Student: How does this antibody Fv sit on its target, the phosphomevalonate dehydratase small subunit from Methanococcoides burtonii?

Target: MVTIKIECRTIARGVAEGEVLLSEDALSFLGNVDPKTGVVVDPGHAIYGECIRDKILVFPHGKGSTVGSYVIYQLKKNNVSPAAMINIDSEPIVAVGAIISDIPLVDRLDKDPFTIFKNGDRVKVDSTSGFVELMDR

Starting design: VH: EVQLVQSGAEVKKPGESLKISCKGSGYTSTAPQAAWVRQMPGKGLEWMGMINLKVGLTRYSPSFQGQVTISADKSITTAYLQWSSLKASDTAMYYCARLLQRDGKMRAYWGQGTLVTVSS VL: DIVMTQTPLSSPVTLGQPASISCRSSQSLVNDNGYNLLSWLQQRPGQPPRLLIYKASNRASGVPDRFSGSGAGTDFTLKISRVEAEDVGVYYCMQLITAHITFGGGTKVEIK

Tutor: All structures and binding outcomes here are computed predictions, not observations. HC and LC mark the antibody's heavy and light chains, each numbered sequentially; unprefixed residues are the target's. The heavy chain covers loop residues from Val39 to Gly49, while the light chain meets Asp25, Pro43, Gly44 and Lys63. This design is our first incumbent, replaced only when a variant beats it.

Student: HC Val55 rests against Val39, and LC Leu37 against Gly44. Is HC Val55Thr with LC Leu37Tyr worth pursuing?

Tutor: No, predicted binding is far worse. No reliable pose emerges, so contacts cannot explain why.

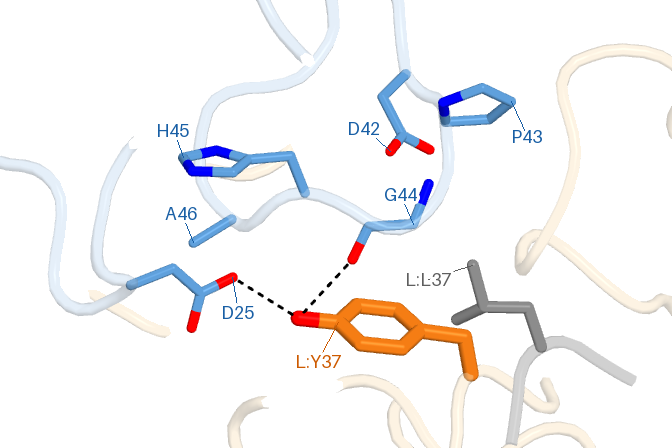
LC Leu37Tyr near Pro43 and Gly44, with the old side chain gray, the new orange and target residues blue. Only one of the repeated predictions is pictured each time, with dashes for its possible hydrogen bonds; the text follows the consensus of the predictions, so the two can differ.

Student: LC Asn33 touches Asp25 and hydrogen-bonds to Lys63. Does LC Asn33Met attach better?

Tutor: No, it is modelled to attach about as before. Methionine lies against Asp25 and Ala26, perhaps offsetting the lost bond.

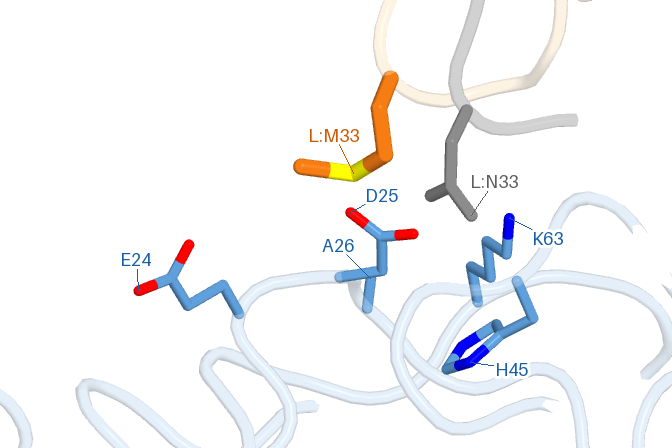
LC Asn33Met near Asp25, Ala26 and Lys63.

Student: HC Leu57 touches Val39, and LC Leu37 touches Gly44. Predict the outcome of HC Leu57Asn with LC Leu37His.

Tutor: Complex formation is predicted to be strongly disfavoured. The pose is uncertain, but losing two hydrophobic side chains may be costly.

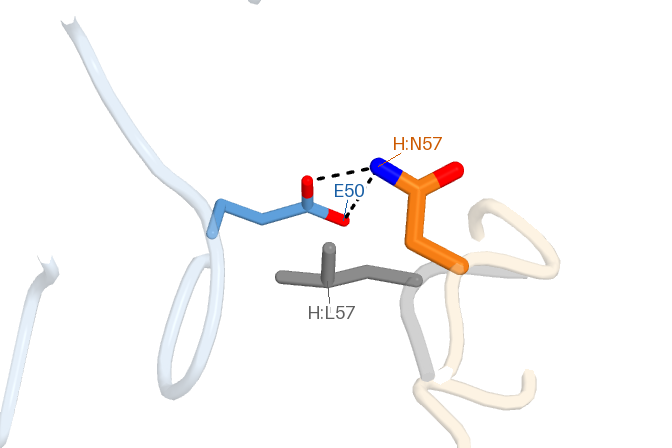
HC Leu57Asn near Glu50, with the old binder overlaid on the new pose.

Student: HC Leu57 meets Val39, while LC Asp32 and LC Asn33 bond to Lys63. True or false: HC Leu57Pro, LC Asp32Thr and LC Asn33Tyr together favour binding.

Tutor: False; predicted binding falls sharply, without a dependable pose. Proline might distort its loop, though its effect is not isolated.

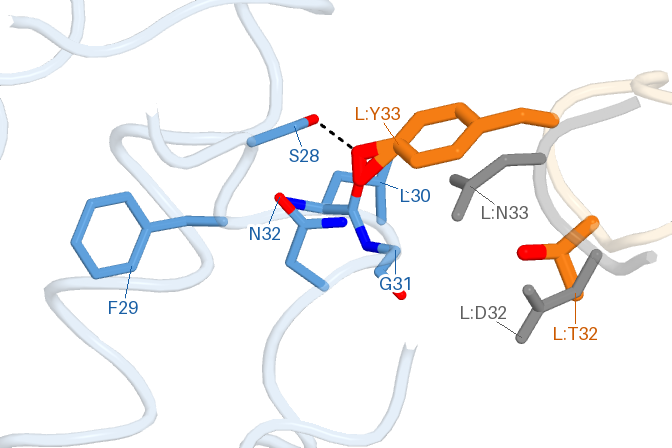
LC Asn33Tyr and LC Asp32Thr near Ser28 and Asn32, with the old binder overlaid on the new pose.

Student: HC Gln33 hydrogen-bonds to Tyr48, and HC Gln101 to the His45 backbone. Would you expect HC Gln33Gly with HC Gln101His to help?

Tutor: No, modelled engagement seems unaffected. The pose shifts, with histidine against Ala46 and Tyr48 and the HC Pro32 backbone bonding to Tyr48, possibly balancing the losses.

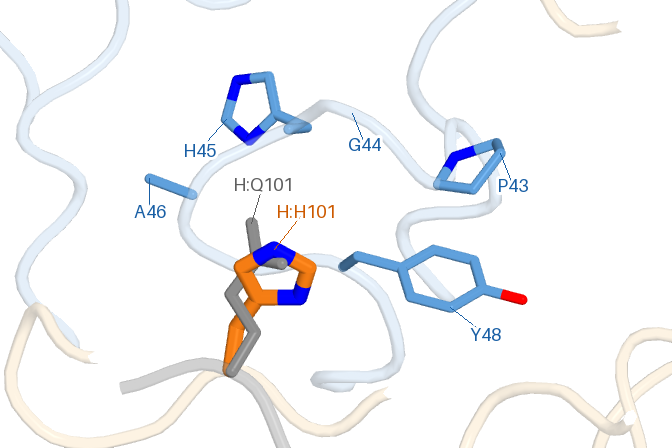
HC Gln101His near Ala46 and Tyr48.

Student: HC Gln33 bonds to Tyr48, LC Asp32 pairs with Lys63, and LC Leu96 touches Pro43. Do HC Gln33Asn, LC Asp32Glu and LC Leu96Met tighten binding?

Tutor: No, the variant is predicted to bind less tightly. These changes look conservative, and there is no trustworthy pose to explain the loss.

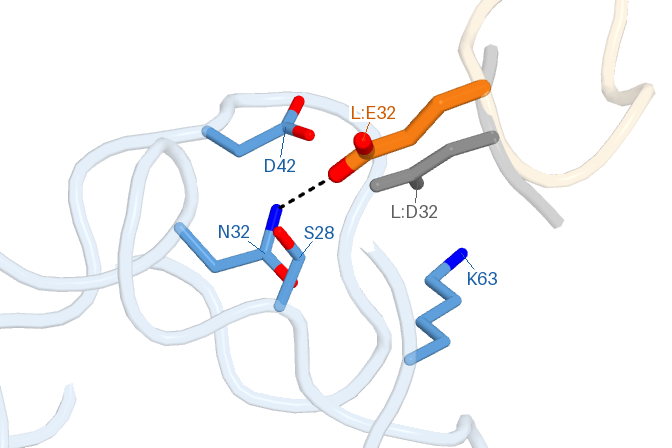
LC Asp32Glu near Asp42 and Lys63.

Student: HC Gln33 contacts Tyr48 and Gly49; HC Asp103 and LC Val30 lack steady partners. Is combining HC Gln33Asn, HC Asp103Gly and LC Val30Leu worthwhile?

Tutor: Not for predicted binding, which is about unchanged. Asparagine still touches Tyr48 without the hydrogen bond; a salt bridge from HC Lys54 to Glu50 may compensate.

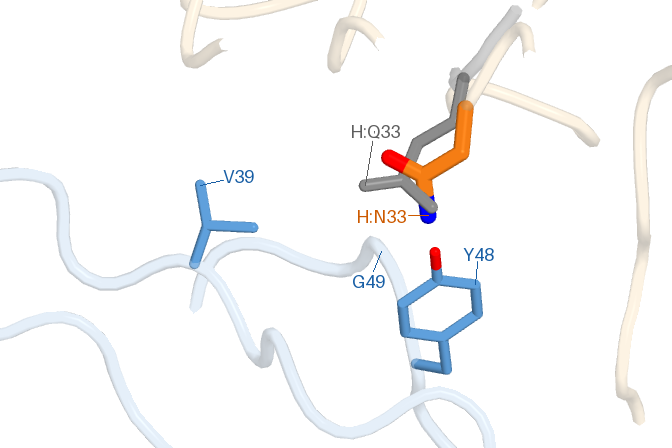
HC Gln33Asn near Tyr48 and Gly49.

Student: HC Gln101 bonds to the His45 backbone and touches Ala46; LC Val30 has no steady contact. Does HC Gln101Met with LC Val30Leu attach better?

Tutor: No, computed attachment is far poorer, with no credible pose. LC Val30Leu was tolerated in the previous variant, so I suspect methionine, which cannot donate that hydrogen bond.

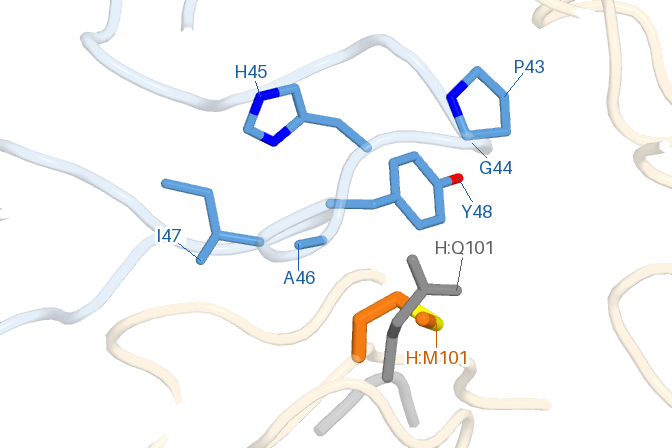
HC Gln101Met near His45 and Ala46.

Student: HC Val55 sits against Val39, and LC Leu96 against Pro43. What do you predict for HC Val55Phe with LC Leu96Gln?

Tutor: Complex formation is predicted to be heavily disfavoured. Without a settled pose, crowding by phenylalanine and burial of polar glutamine are only guesses.

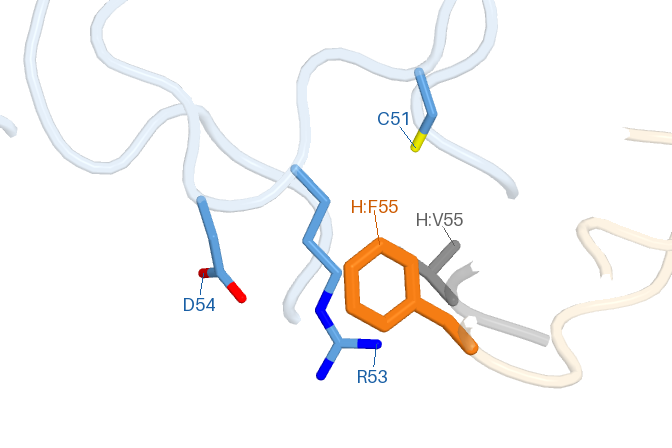
HC Val55Phe near Cys51, Arg53 and Asp54, with the old binder overlaid on the new pose.

Student: HC Asn52 touches Val39 and bonds to the Gly49 backbone; LC Ala99 grazes Pro43. True or false: HC Asn52Phe with LC Ala99Leu favours binding.

Tutor: True, as predicted, and this becomes the incumbent. Phenylalanine spans Val39, Val41, Tyr48 and Gly49, while leucine reaches Val41. Together they probably bury this hydrophobic patch well enough to outweigh lost hydrogen bonds.

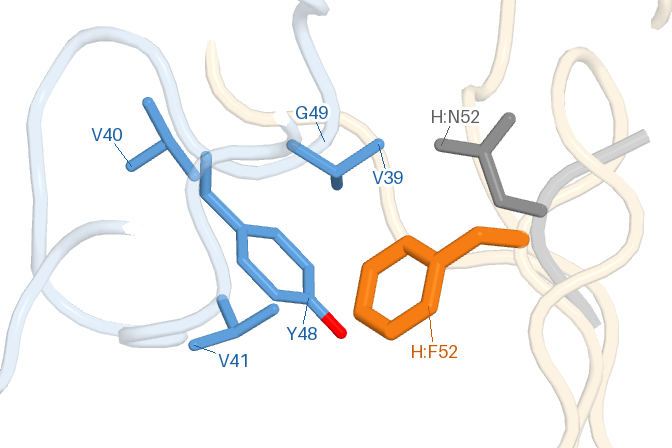
HC Asn52Phe near Val39, Val41 and Tyr48.

Student: HC Lys54 has no steady partner; LC Asp32 pairs with Lys63 but lies near Asp42. Should HC Lys54Asn with LC Asp32Ile help?

Tutor: Yes, it is expected to help, and both carry forward. Asparagine bonds to the Gly49 backbone. Isoleucine nestles against Ser28 and Gly64, keeping the backbone bond to Lys63. Relieving repulsion from Asp42 may repay the lost salt bridge.

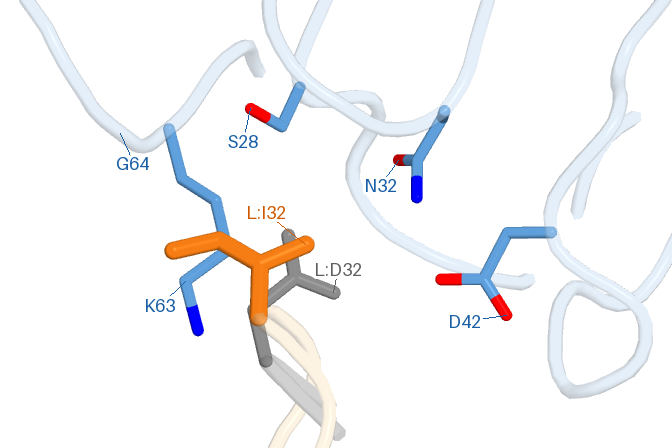
LC Asp32Ile near Ser28, Asp42, Lys63 and Gly64.

Student: HC Asn54 now bonds to Gly49, LC Ile32 touches Ser28 and Gly64, and LC Asn33 bonds to Ala26 and Asn32. Do HC Asn54Ser, LC Ile32Gln and LC Asn33Glu tighten binding?

Tutor: No, predicted binding weakens. Serine loses the Gly49 bond, glutamine bonds to Ser28, and glutamate pairs with Lys63 near Asp42, plausibly restoring the repulsion.

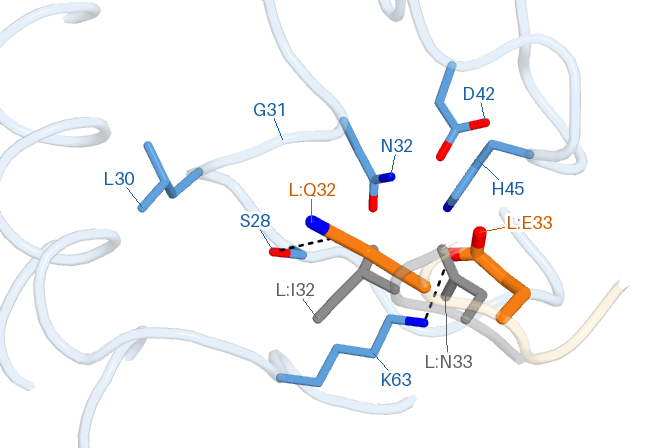
LC Asn33Glu and LC Ile32Gln near Ser28, Asp42 and Lys63.

Student: HC Gln101 contacts His45 and Ala46. Is HC Gln101Asn worth pursuing?

Tutor: Not for binding; the prediction is about unchanged, so the incumbent stays. Asparagine bonds to the backbones of Pro43, Gly44 and His45, but packing lost elsewhere may cancel the gain.

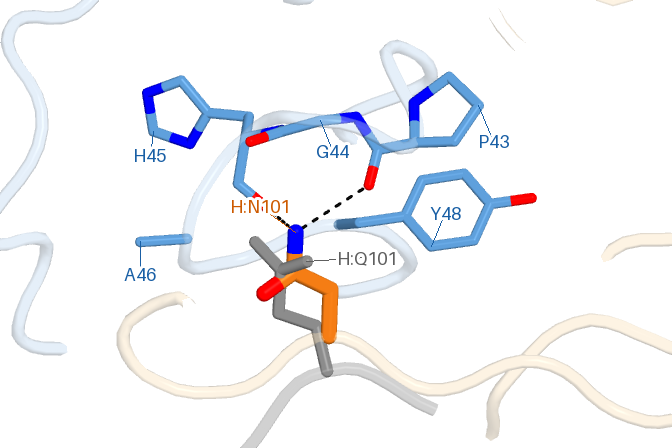
HC Gln101Asn near Pro43, Gly44 and His45.

Student: HC Gly104 makes no steady contact. Does HC Gly104Arg attach better?

Tutor: Yes, modelled attachment is slightly better, and the change is kept. Arginine forms a salt bridge with Glu24, likely suiting this acidic edge.

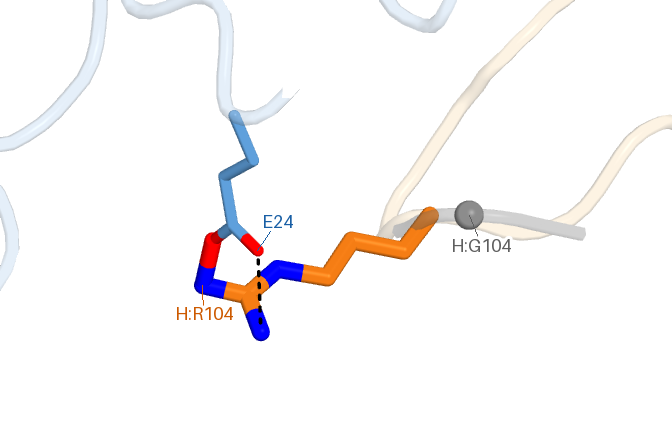
HC Gly104Arg near Glu24.

Student: HC Gln101 bonds to His45, HC Asp103 lacks a steady partner, and LC Leu37 touches Gly44. Predict the outcome of HC Gln101Asn, HC Asp103Asn and LC Leu37Gln.

Tutor: Complex formation is predicted to be slightly favoured, giving a new incumbent. HC Asn101 again bonds along the backbone, HC Asn103 brushes Ala46, and LC Gln37 skims Pro43 and Gly44. HC Gln101Asn alone was neutral earlier, so its companions may matter, perhaps by removing negative charge near an acidic target.

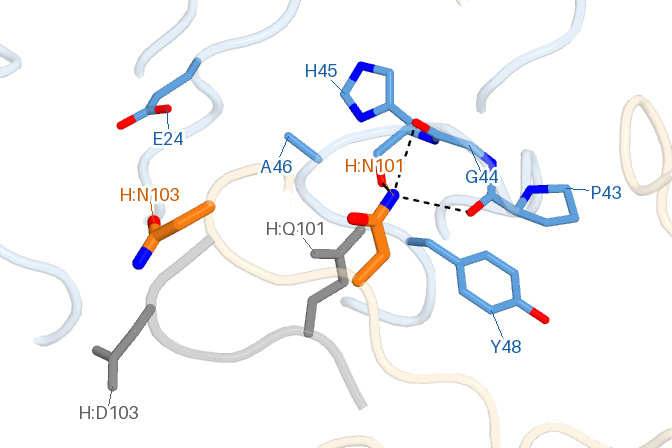
HC Gln101Asn and HC Asp103Asn near Glu24, His45 and Ala46.

Student: HC Ser29 and HC Thr30 lack steady contacts; HC Ala31 grazes Gly49 and Glu50. True or false: HC Ser29Phe, HC Thr30Ser and HC Ala31Ile favour binding.

Tutor: True; predicted binding improves, and all are kept. None touches the target steadily, so their contacts don't explain it. Loop reshaping might, since HC Gln33 regains Tyr48 and HC Asn54 its Gly49 bond.

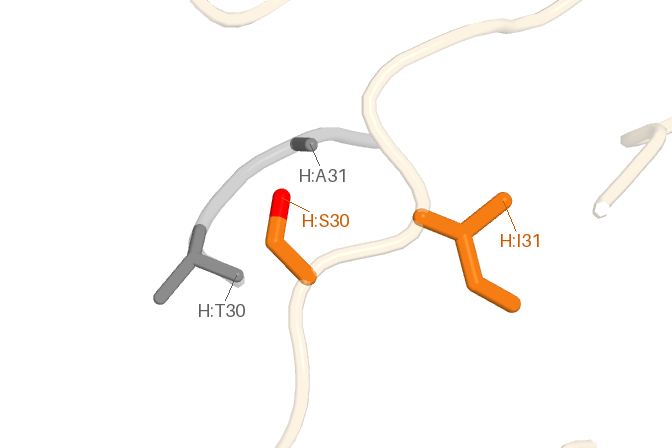
HC Ala31Ile and HC Thr30Ser, with the old binder overlaid on the new pose.

Student: Which design is best overall?

Tutor: That last variant, predicted to bind far better than the start, with a confidently modelled interface: VH: EVQLVQSGAEVKKPGESLKISCKGSGYTFSIPQAAWVRQMPGKGLEWMGMIFLNVGLTRYSPSFQGQVTISADKSITTAYLQWSSLKASDTAMYYCARLLNRNRKMRAYWGQGTLVTVSS VL: DIVMTQTPLSSPVTLGQPASISCRSSQSLVNINGYNQLSWLQQRPGQPPRLLIYKASNRASGVPDRFSGSGAGTDFTLKISRVEAEDVGVYYCMQLITLHITFGGGTKVEIK

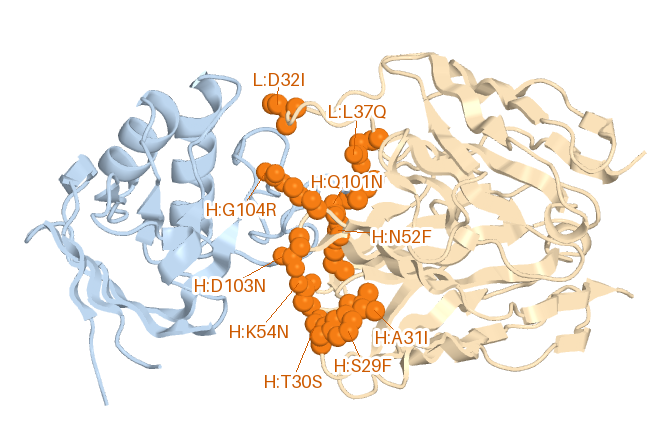
The final complex, target pale blue and binder pale orange, with changed side chains as orange spheres.

Student: What does this target want from a binder?

Tutor: The predictions favour hydrophobic cover over Val39, Val41, Pro43 and Tyr48, supplied by aromatic HC Phe52 and aliphatic HC Val55, LC Leu96 and LC Leu99. Around it, they favour neutral amides bonding to target backbone, at HC Asn54, HC Asn101 and LC Asn33, with nonpolar LC Ile32 against Ser28. Arginines suit the acidic rim: in the final model, HC Arg59 pairs with Asp34, HC Arg102 with Glu50, and HC Arg104 with Asp25 while touching Glu24.

They argue against acidic side chains near Asp42, methionine at HC 101, aromatic rings at LC 37, and replacing HC Val55, HC Leu57 or LC Leu96. Those warnings come from combined changes, so each remains tentative.